Designing a minibinder against 6-carboxy-5,6,7,8-tetrahydropterin synthase

The target is bacterial 6-carboxy-5,6,7,8-tetrahydropterin synthase.

Target sequence: MSHIAFDDDVYVATMHRADAPSGRTARFHMRKLFDELPCCHRSWANLGKRFFLHGCERAFEVEFACAETELGTGLVVDGSAVGEIRSALRYQFDHTTLIAADDPQRDLFELLAERGVVDLRIMENTGMEGSAAWAFETAERIVALATGGRVWVSRIEARESRNNVVTLTAGPVTAGGWA

Starting binder sequence: GDEEFERMYEEGVAELRIMLRAYRRRTKDPEEAAELERAAFERLRELREKFRGDPDRFYLAILRLERQVSDRA

Predicted starting complex, target first:
Amino acid sequence: MSHIAFDDDVYVATMHRADAPSGRTARFHMRKLFDELPCCHRSWANLGKRFFLHGCERAFEVEFACAETELGTGLVVDGSAVGEIRSALRYQFDHTTLIAADDPQRDLFELLAERGVVDLRIMENTGMEGSAAWAFETAERIVALATGGRVWVSRIEARESRNNVVTLTAGPVTAGGWA
Amino acid sequence: GDEEFERMYEEGVAELRIMLRAYRRRTKDPEEAAELERAAFERLRELREKFRGDPDRFYLAILRLERQVSDRA
Repeated sequence: MSHIAFDDDVYVATMHRADAPSGRTARFHMRKLFDELPCCHRSWANLGKRFFLHGCERAFEVEFACAETELGTGLVVDGSAVGEIRSALRYQFDHTTLIAADDPQRDLFELLAERGVVDLRIMENTGMEGSAAWAFETAERIVALATGGRVWVSRIEARESRNNVVTLTAGPVTAGGWA
Repeated sequence: GDEEFERMYEEGVAELRIMLRAYRRRTKDPEEAAELERAAFERLRELREKFRGDPDRFYLAILRLERQVSDRA
């Protein structure tokens, strides 16, 4: 019987990124917008209307930074890494239901997922702050591994509407400091 | 550290279980669903051993596996 196989080795041969000094010097910045990510969530501790499950369209503007562009191509970051980020963000936020890991009604939403009513994602924080952190962590890992540490994420701007924006800025980089 | 690595594994198990239970309930081919479940958890255990001590690669490998399972289910 033939078995189902999964691909996952894109980064196996990539060297670990070199440790950068604190306060890495960036000479190049590039921004990419990832939008059209409709999802729903609730803020279970909220005393107002955000307590209820509600929809929004998420968008993330990711800023990449590096001291030097890639030898040969001259690019900050190539399309393969950008494509991986786009796929990860679509998986997490495109037509999904976001429920906090500590939501008292988590078992109800797991039942809805089991019944095929929602495409469930469990997160520490389902708001824009938590989504910005998720997107930062994921994009940073993708570009750092793809470029051997030459590129990092310096900033993410997360939106659920024109007026509701959260910005997450990279701090000094240390071993194990990604969150 | 080791606590973060084990949390990633436990979260991966939980997410895969949710998706695979949902698929099992709606599929008209229960043998394929059982095979997908077996293959997905076997792969997760392989990734845990392959990327032991490398949480950044493990994180991305789990995410990629979750995407692949989601696409098939």

All structures and binding effects here are computed predictions, not laboratory measurements.

What happens if we mutate the binder's leucine 36 to histidine and arginine 67 to lysine? Leu36, in helix 2, rests on target Ile4 and Phe6. Arg67, in helix 3, forms a salt bridge with target Glu84 and touches Ser87 and Tyr91.

Result: The pair is predicted to impair binding, so the starting design stays. His36 finds no steady partner, and Lys67 keeps target Ser87 and Tyr91 but loses the bridge. Either mutation could be responsible.

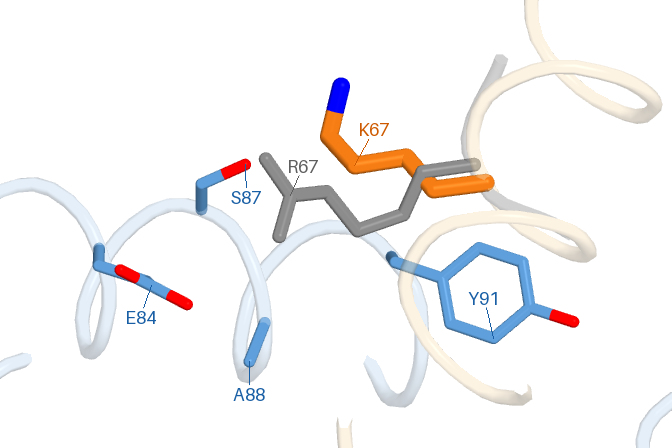
Arginine 67 (gray) to lysine (orange), with target Glu84, Ser87, Ala88 and Tyr91 in blue. Throughout, dashed lines are the polar contacts of just the one model drawn; a bond that most other predictions lack is treated as absent in the text.

What about serine 70 to histidine? This helix 3 serine lies against target Tyr91.

Result: A predicted gain makes this the best design so far. His70 retains target Tyr91 and hydrogen-bonds to Asp119, suggesting that its longer polar side chain spans a gap serine cannot.

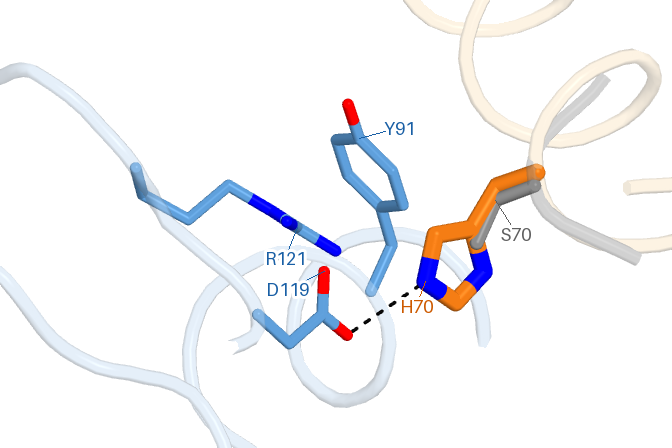
Serine 70 to histidine, with target Tyr91, Asp119 and Arg121.

With His70 in place, how do arginine 43 to lysine and arginine 67 to methionine fare? Arg43, in helix 2, touches target Phe6 and pairs with Asp8, while Arg67 still meets target Glu84, Ser87 and Tyr91.

Result: Binding is predicted to improve, and both mutations are carried forward. Lys43 preserves arginine's contacts. Met67 trades its predecessor's salt bridge for contact with target Ala88, so a flexible nonpolar chain may suit this helix face, though neither mutation is tested alone.

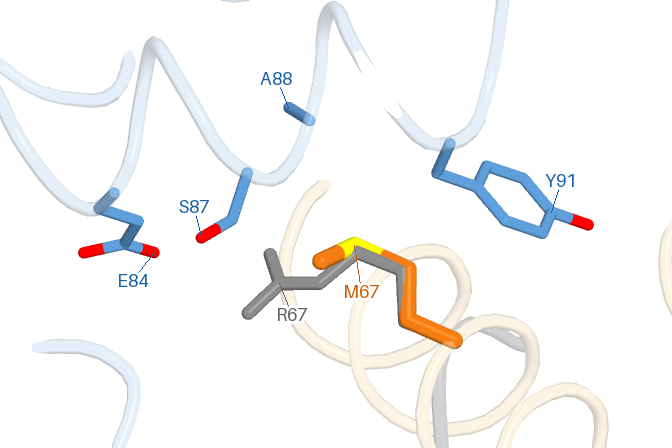
Arginine 67 to methionine, with target Glu84, Ser87, Ala88 and Tyr91.

What would you expect from isoleucine 18 to leucine with leucine 47 to asparagine? Ile18, in helix 1, sits against target Glu110 and Leu120, and Leu47, in helix 2, against target Asp8.

Result: The predicted loss is large, and the pair is dropped. The binder cannot be placed reliably on the target, so there are no trustworthy contacts to explain why.

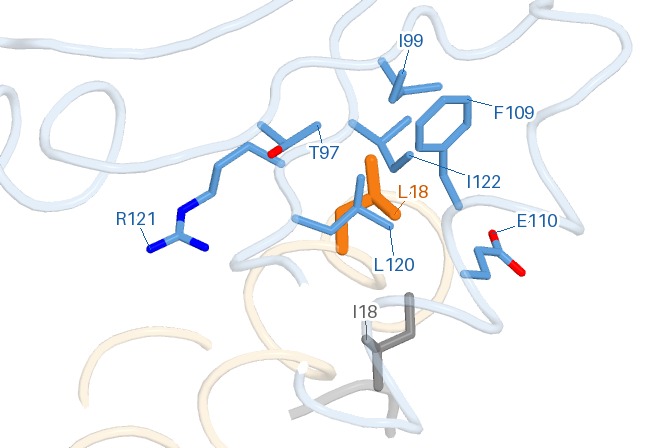
Isoleucine 18 to leucine, overlaid on the earlier design's pose, with target Glu110, Leu120 and Ile122.

How does phenylalanine 51 to tyrosine affect things? This helix 2 ring leans on target Val10.

Result: Predicted binding is essentially unchanged, and Phe51 stays. Tyr51 hydrogen-bonds to the target backbone at Asp8 and Val10, perhaps only repaying the cost of taking its hydroxyl out of water.

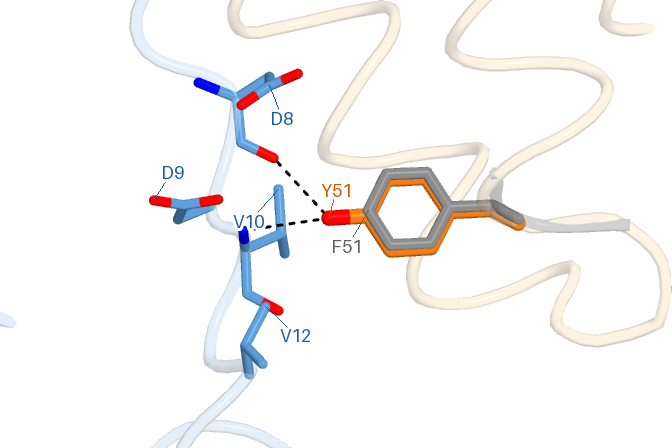
Phenylalanine 51 to tyrosine, with target Asp8 and Val10.

What follows from glutamine 68 to alanine? From helix 3, Gln68 touches target Phe6 and Asp7 and hydrogen-bonds to the latter's backbone.

Result: The mutation is predicted to impair binding and is set aside. Ala68 reaches only target Phe6, and binder Arg64 also loses target Asp7. Glutamine probably helps hold this loop in place.

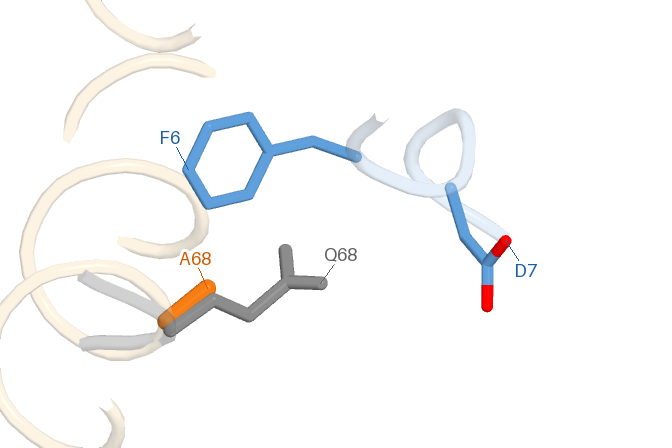
Glutamine 68 to alanine, with target Phe6 and Asp7.

And if lysine 50 to arginine accompanies glutamine 68 to alanine? Lys50, in helix 2, pairs with target Asp8, next to the residues Gln68 holds.

Result: Again there is a predicted loss, and neither is kept. Arg50 maintains the salt bridge but apparently cannot make up for the backbone bond that Ala68 lacks.

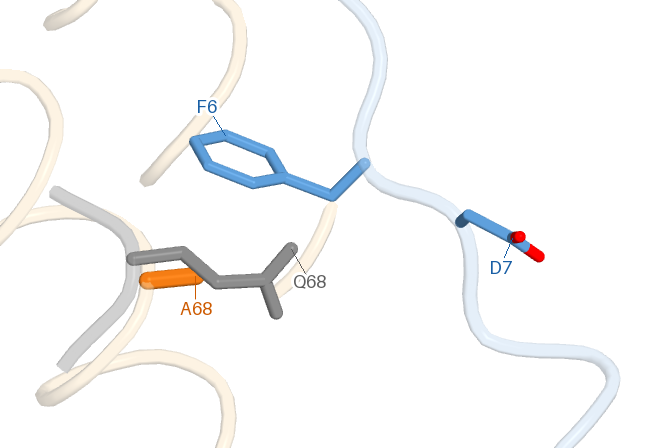
Glutamine 68 to alanine in the double mutant, with target Phe6 and Asp7.

What does alanine 40 to phenylalanine do? Ala40, in helix 2, only grazes target Phe6.

Result: It is predicted to impair binding severely, so alanine remains. Phe40 makes no lasting contact, and binder Glu35 and Leu36 lose target Ile4 and Phe6, respectively. The ring probably crowds this stretch of the target.

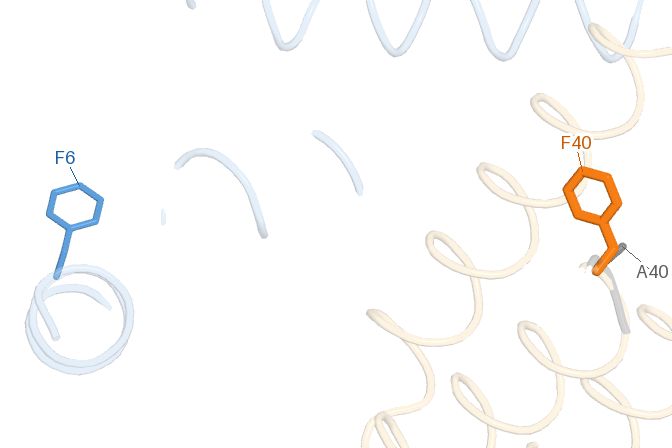
Alanine 40 to phenylalanine, with target Phe6.

How about arginine 64 to histidine? Arg64, in helix 3, forms salt bridges with target Asp7 and Glu84 and hydrogen-bonds to the backbone of Asp9.

Result: This is a predicted loss, and Arg64 stays. His64 bonds to the backbone of target Asp7 and touches Val10, but both bridges vanish. Histidine is likely too short and too seldom charged for this acidic patch.

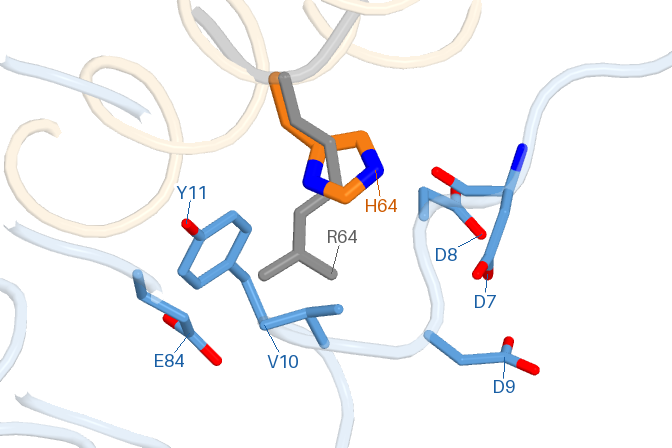
Arginine 64 to histidine, with target Asp7, Asp9, Val10 and Glu84.

What if we combine alanine 39 to aspartate with arginine 64 to glutamate? Ala39, in helix 2, nestles against target Ile4 and Phe6, while Arg64 holds the acidic patch.

Result: A large predicted loss leaves the best design so far unchanged. Neither new residue keeps a steady contact. Plausibly, aspartate is a poor match for nonpolar neighbors and glutamate repels the target's acids, but their shares cannot be separated.

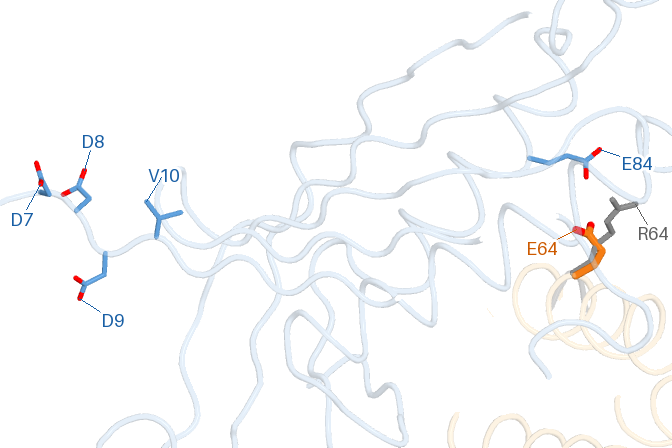
Arginine 64 to glutamate, with target Asp7, Asp8, Asp9 and Glu84.

Where does alanine 39 to tryptophan take us? It replaces the methyl group touching target Ile4 and Phe6 with a double ring.

Result: Binding is predicted to suffer, and Ala39 is retained. The binder shifts, Trp39 has no stable partner, and binder Leu36 loses both of those target residues. The site seems to need something small as well as nonpolar.

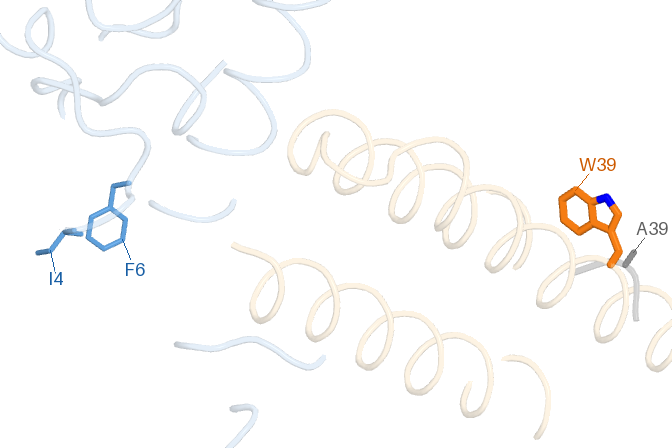
Alanine 39 to tryptophan, with target Ile4 and Phe6.

What comes of arginine 57 to methionine? Arg57, in helix 3, lies against target Val10 and Leu145.

Result: The design is discarded with a predicted loss. Met57 keeps only target Leu145, and binder Leu60 also loses target Val10. Arginine's reach and polar tip may help position that loop.

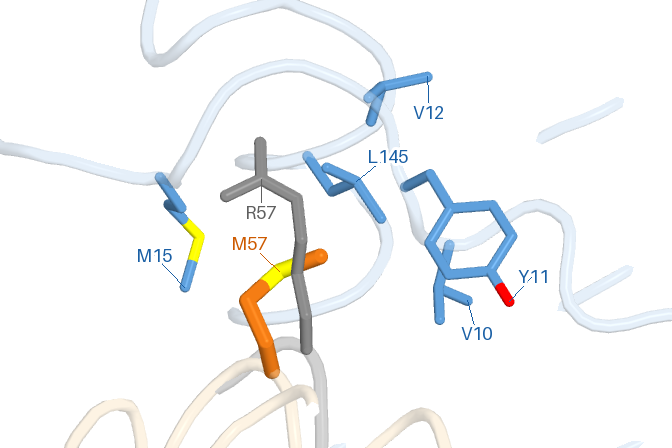
Arginine 57 to methionine, with target Val10, Tyr11 and Leu145.

How do alanine 40 to valine and leucine 65 to glutamate act together? Ala40 brushes target Phe6, and Leu65 presses on it from helix 3.

Result: They are predicted to impair binding and are not kept. The binder moves, neither new residue holds the target, and binder Leu36 parts from target Ile4 and Phe6. Extra bulk, a charge beside the ring, or both may be the cause.

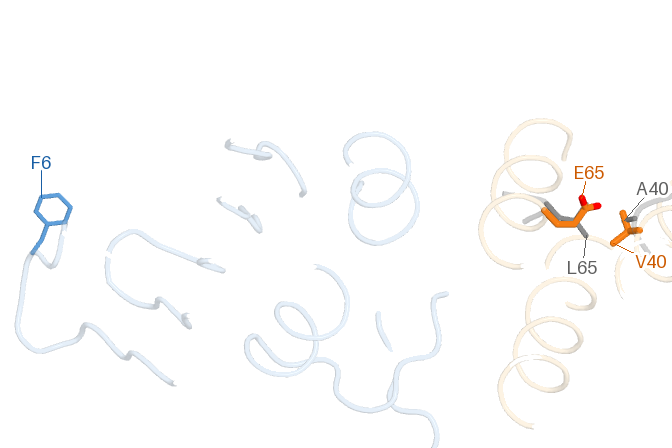
Leucine 65 to glutamate and alanine 40 to valine, with target Phe6.

What is your guess for arginine 24 to alanine with tyrosine 59 to serine? Arg24, in helix 1, has no regular target partner. Tyr59, in helix 3, hydrogen-bonds to target Thr138 and covers both Thr138 and Arg141.

Result: The pair brings a predicted loss and is left behind. Ala24 also goes without a partner, while Ser59 hydrogen-bonds to target Arg141 but lacks the ring's packing. That missing surface is the likelier cause, though it is not isolated.

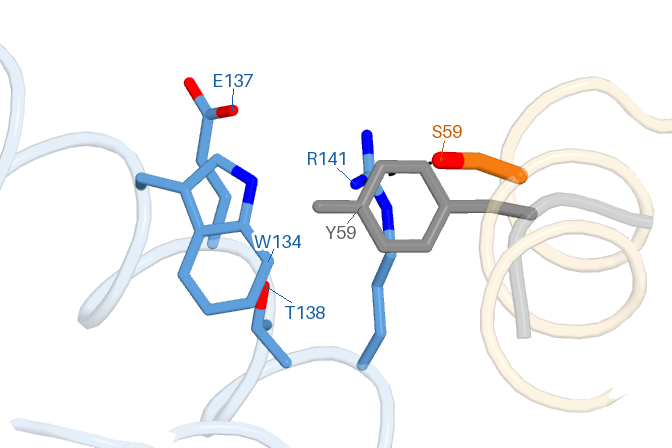
Tyrosine 59 to serine, with target Thr138 and Arg141.

What about glutamate 15 to glutamine with lysine 50 to arginine? Glu15, in helix 1, scarcely reaches target Ile122, and Lys50 pairs with target Asp8.

Result: They are predicted to improve binding, giving a new best design so far. Gln15 hydrogen-bonds to the backbone of target Leu120 and touches Arg121, while Arg50 keeps the salt bridge. Binder Met19 and Glu66 add interactions with target Tyr91. Glutamine can donate a hydrogen bond where glutamate cannot, a plausible explanation, although Arg50 may contribute.

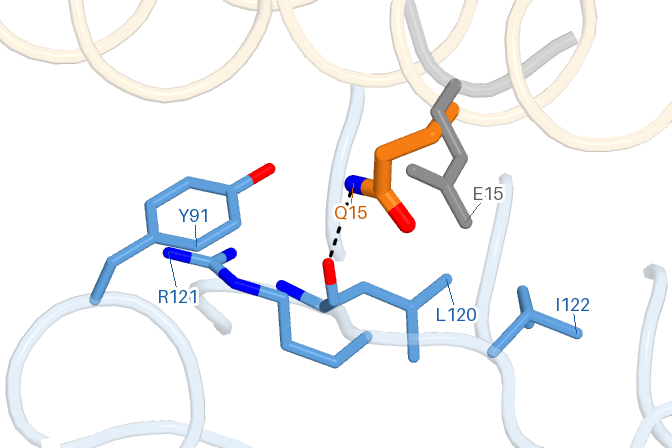
Glutamate 15 to glutamine, with target Leu120, Arg121 and Ile122.

From there, what do arginine 25 to asparagine and methionine 67 to leucine bring? Arg25, in helix 1, touches target Glu114 and the similarly charged Arg115. Met67 spans target Ser87, Ala88 and Tyr91.

Result: There is a predicted loss, so both are dropped. Asn25 bonds to the backbone of target Glu114 but gives up arginine's packing, and Leu67 misses target Ala88. Reduced contact may outweigh any relief from charge repulsion.

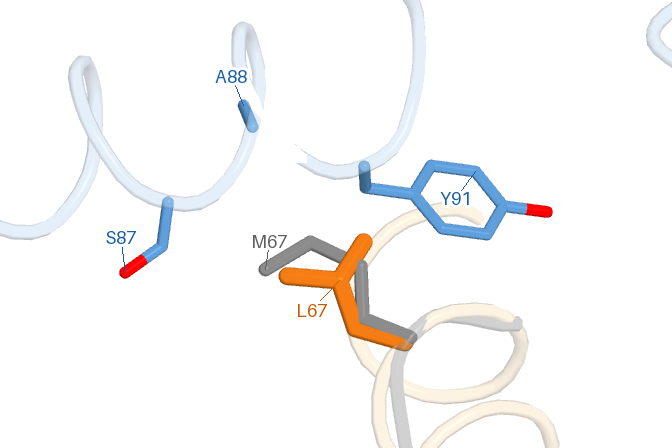
Methionine 67 to leucine, with target Ser87, Ala88 and Tyr91.

How does aspartate 56 to tyrosine fare? Asp56, in helix 3, forms a salt bridge with target Arg141.

Result: Predicted binding holds about level, and Asp56 stays. Tyr56 touches target Met15, Arg141 and Leu145 and hydrogen-bonds to Glu140, which may simply offset the lost bridge and loop contacts.

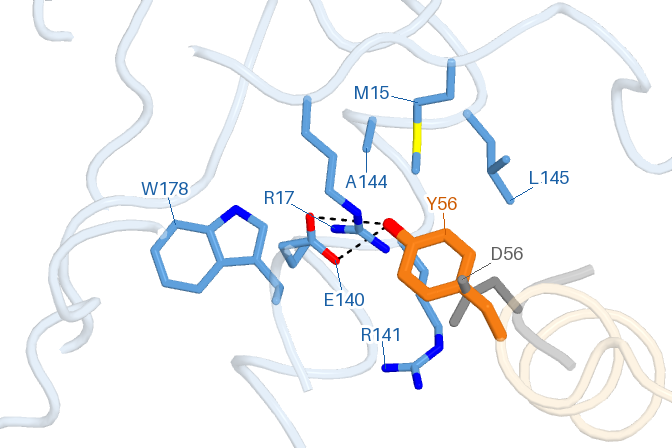
Aspartate 56 to tyrosine, with target Met15, Glu140, Arg141 and Leu145.

The best design overall carries glutamate 15 to glutamine, arginine 43 to lysine, lysine 50 to arginine, arginine 67 to methionine and serine 70 to histidine. Its interface is modelled with confidence, and its predicted gain over the start is large.

Final binder sequence: GDEEFERMYEEGVAQLRIMLRAYRRRTKDPEEAAELERAAFEKLRELRERFRGDPDRFYLAILRLEMQVHDRA

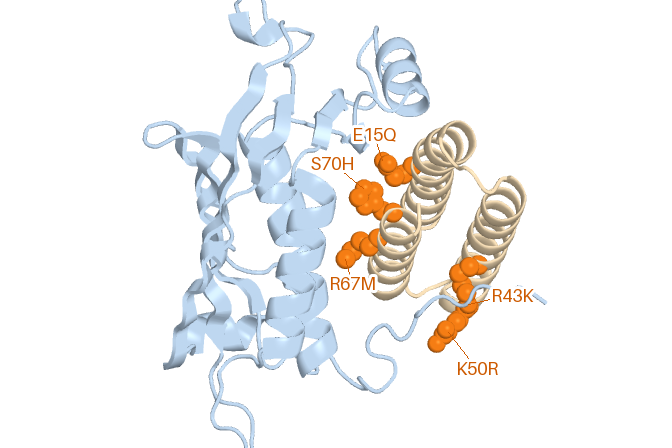
The final complex, with the target pale blue, the binder pale orange and the mutated side chains as orange spheres.

So what does this target want? Around its Ile4 and Phe6, the predictions favor nonpolar binder residues: leucines at 36 and 65 and small alanines at 39 and 40. Along its acidic loop, they favor positive charges at binder positions 43, 50 and 64, with Arg57 and Gln68 hydrogen-bonding to the target backbone. Elsewhere they favor binder Met67 and His70 around target Tyr91, binder Tyr59 against target Thr138 and Arg141, and binder Gln15 and Ile18 beside the target's Leu120 strand.

Single mutations support the choices at binder positions 39, 40, 57, 64, 68 and 70, while the others rest on paired changes and modelled contacts. The predictions argue against bulk at 39 or 40, acidic groups facing target Phe6 or the acidic loop, and shorter side chains at 57, 64 or 68. Extra contacts alone, as tyrosine at 51 or 56 shows, need not bring a predicted gain.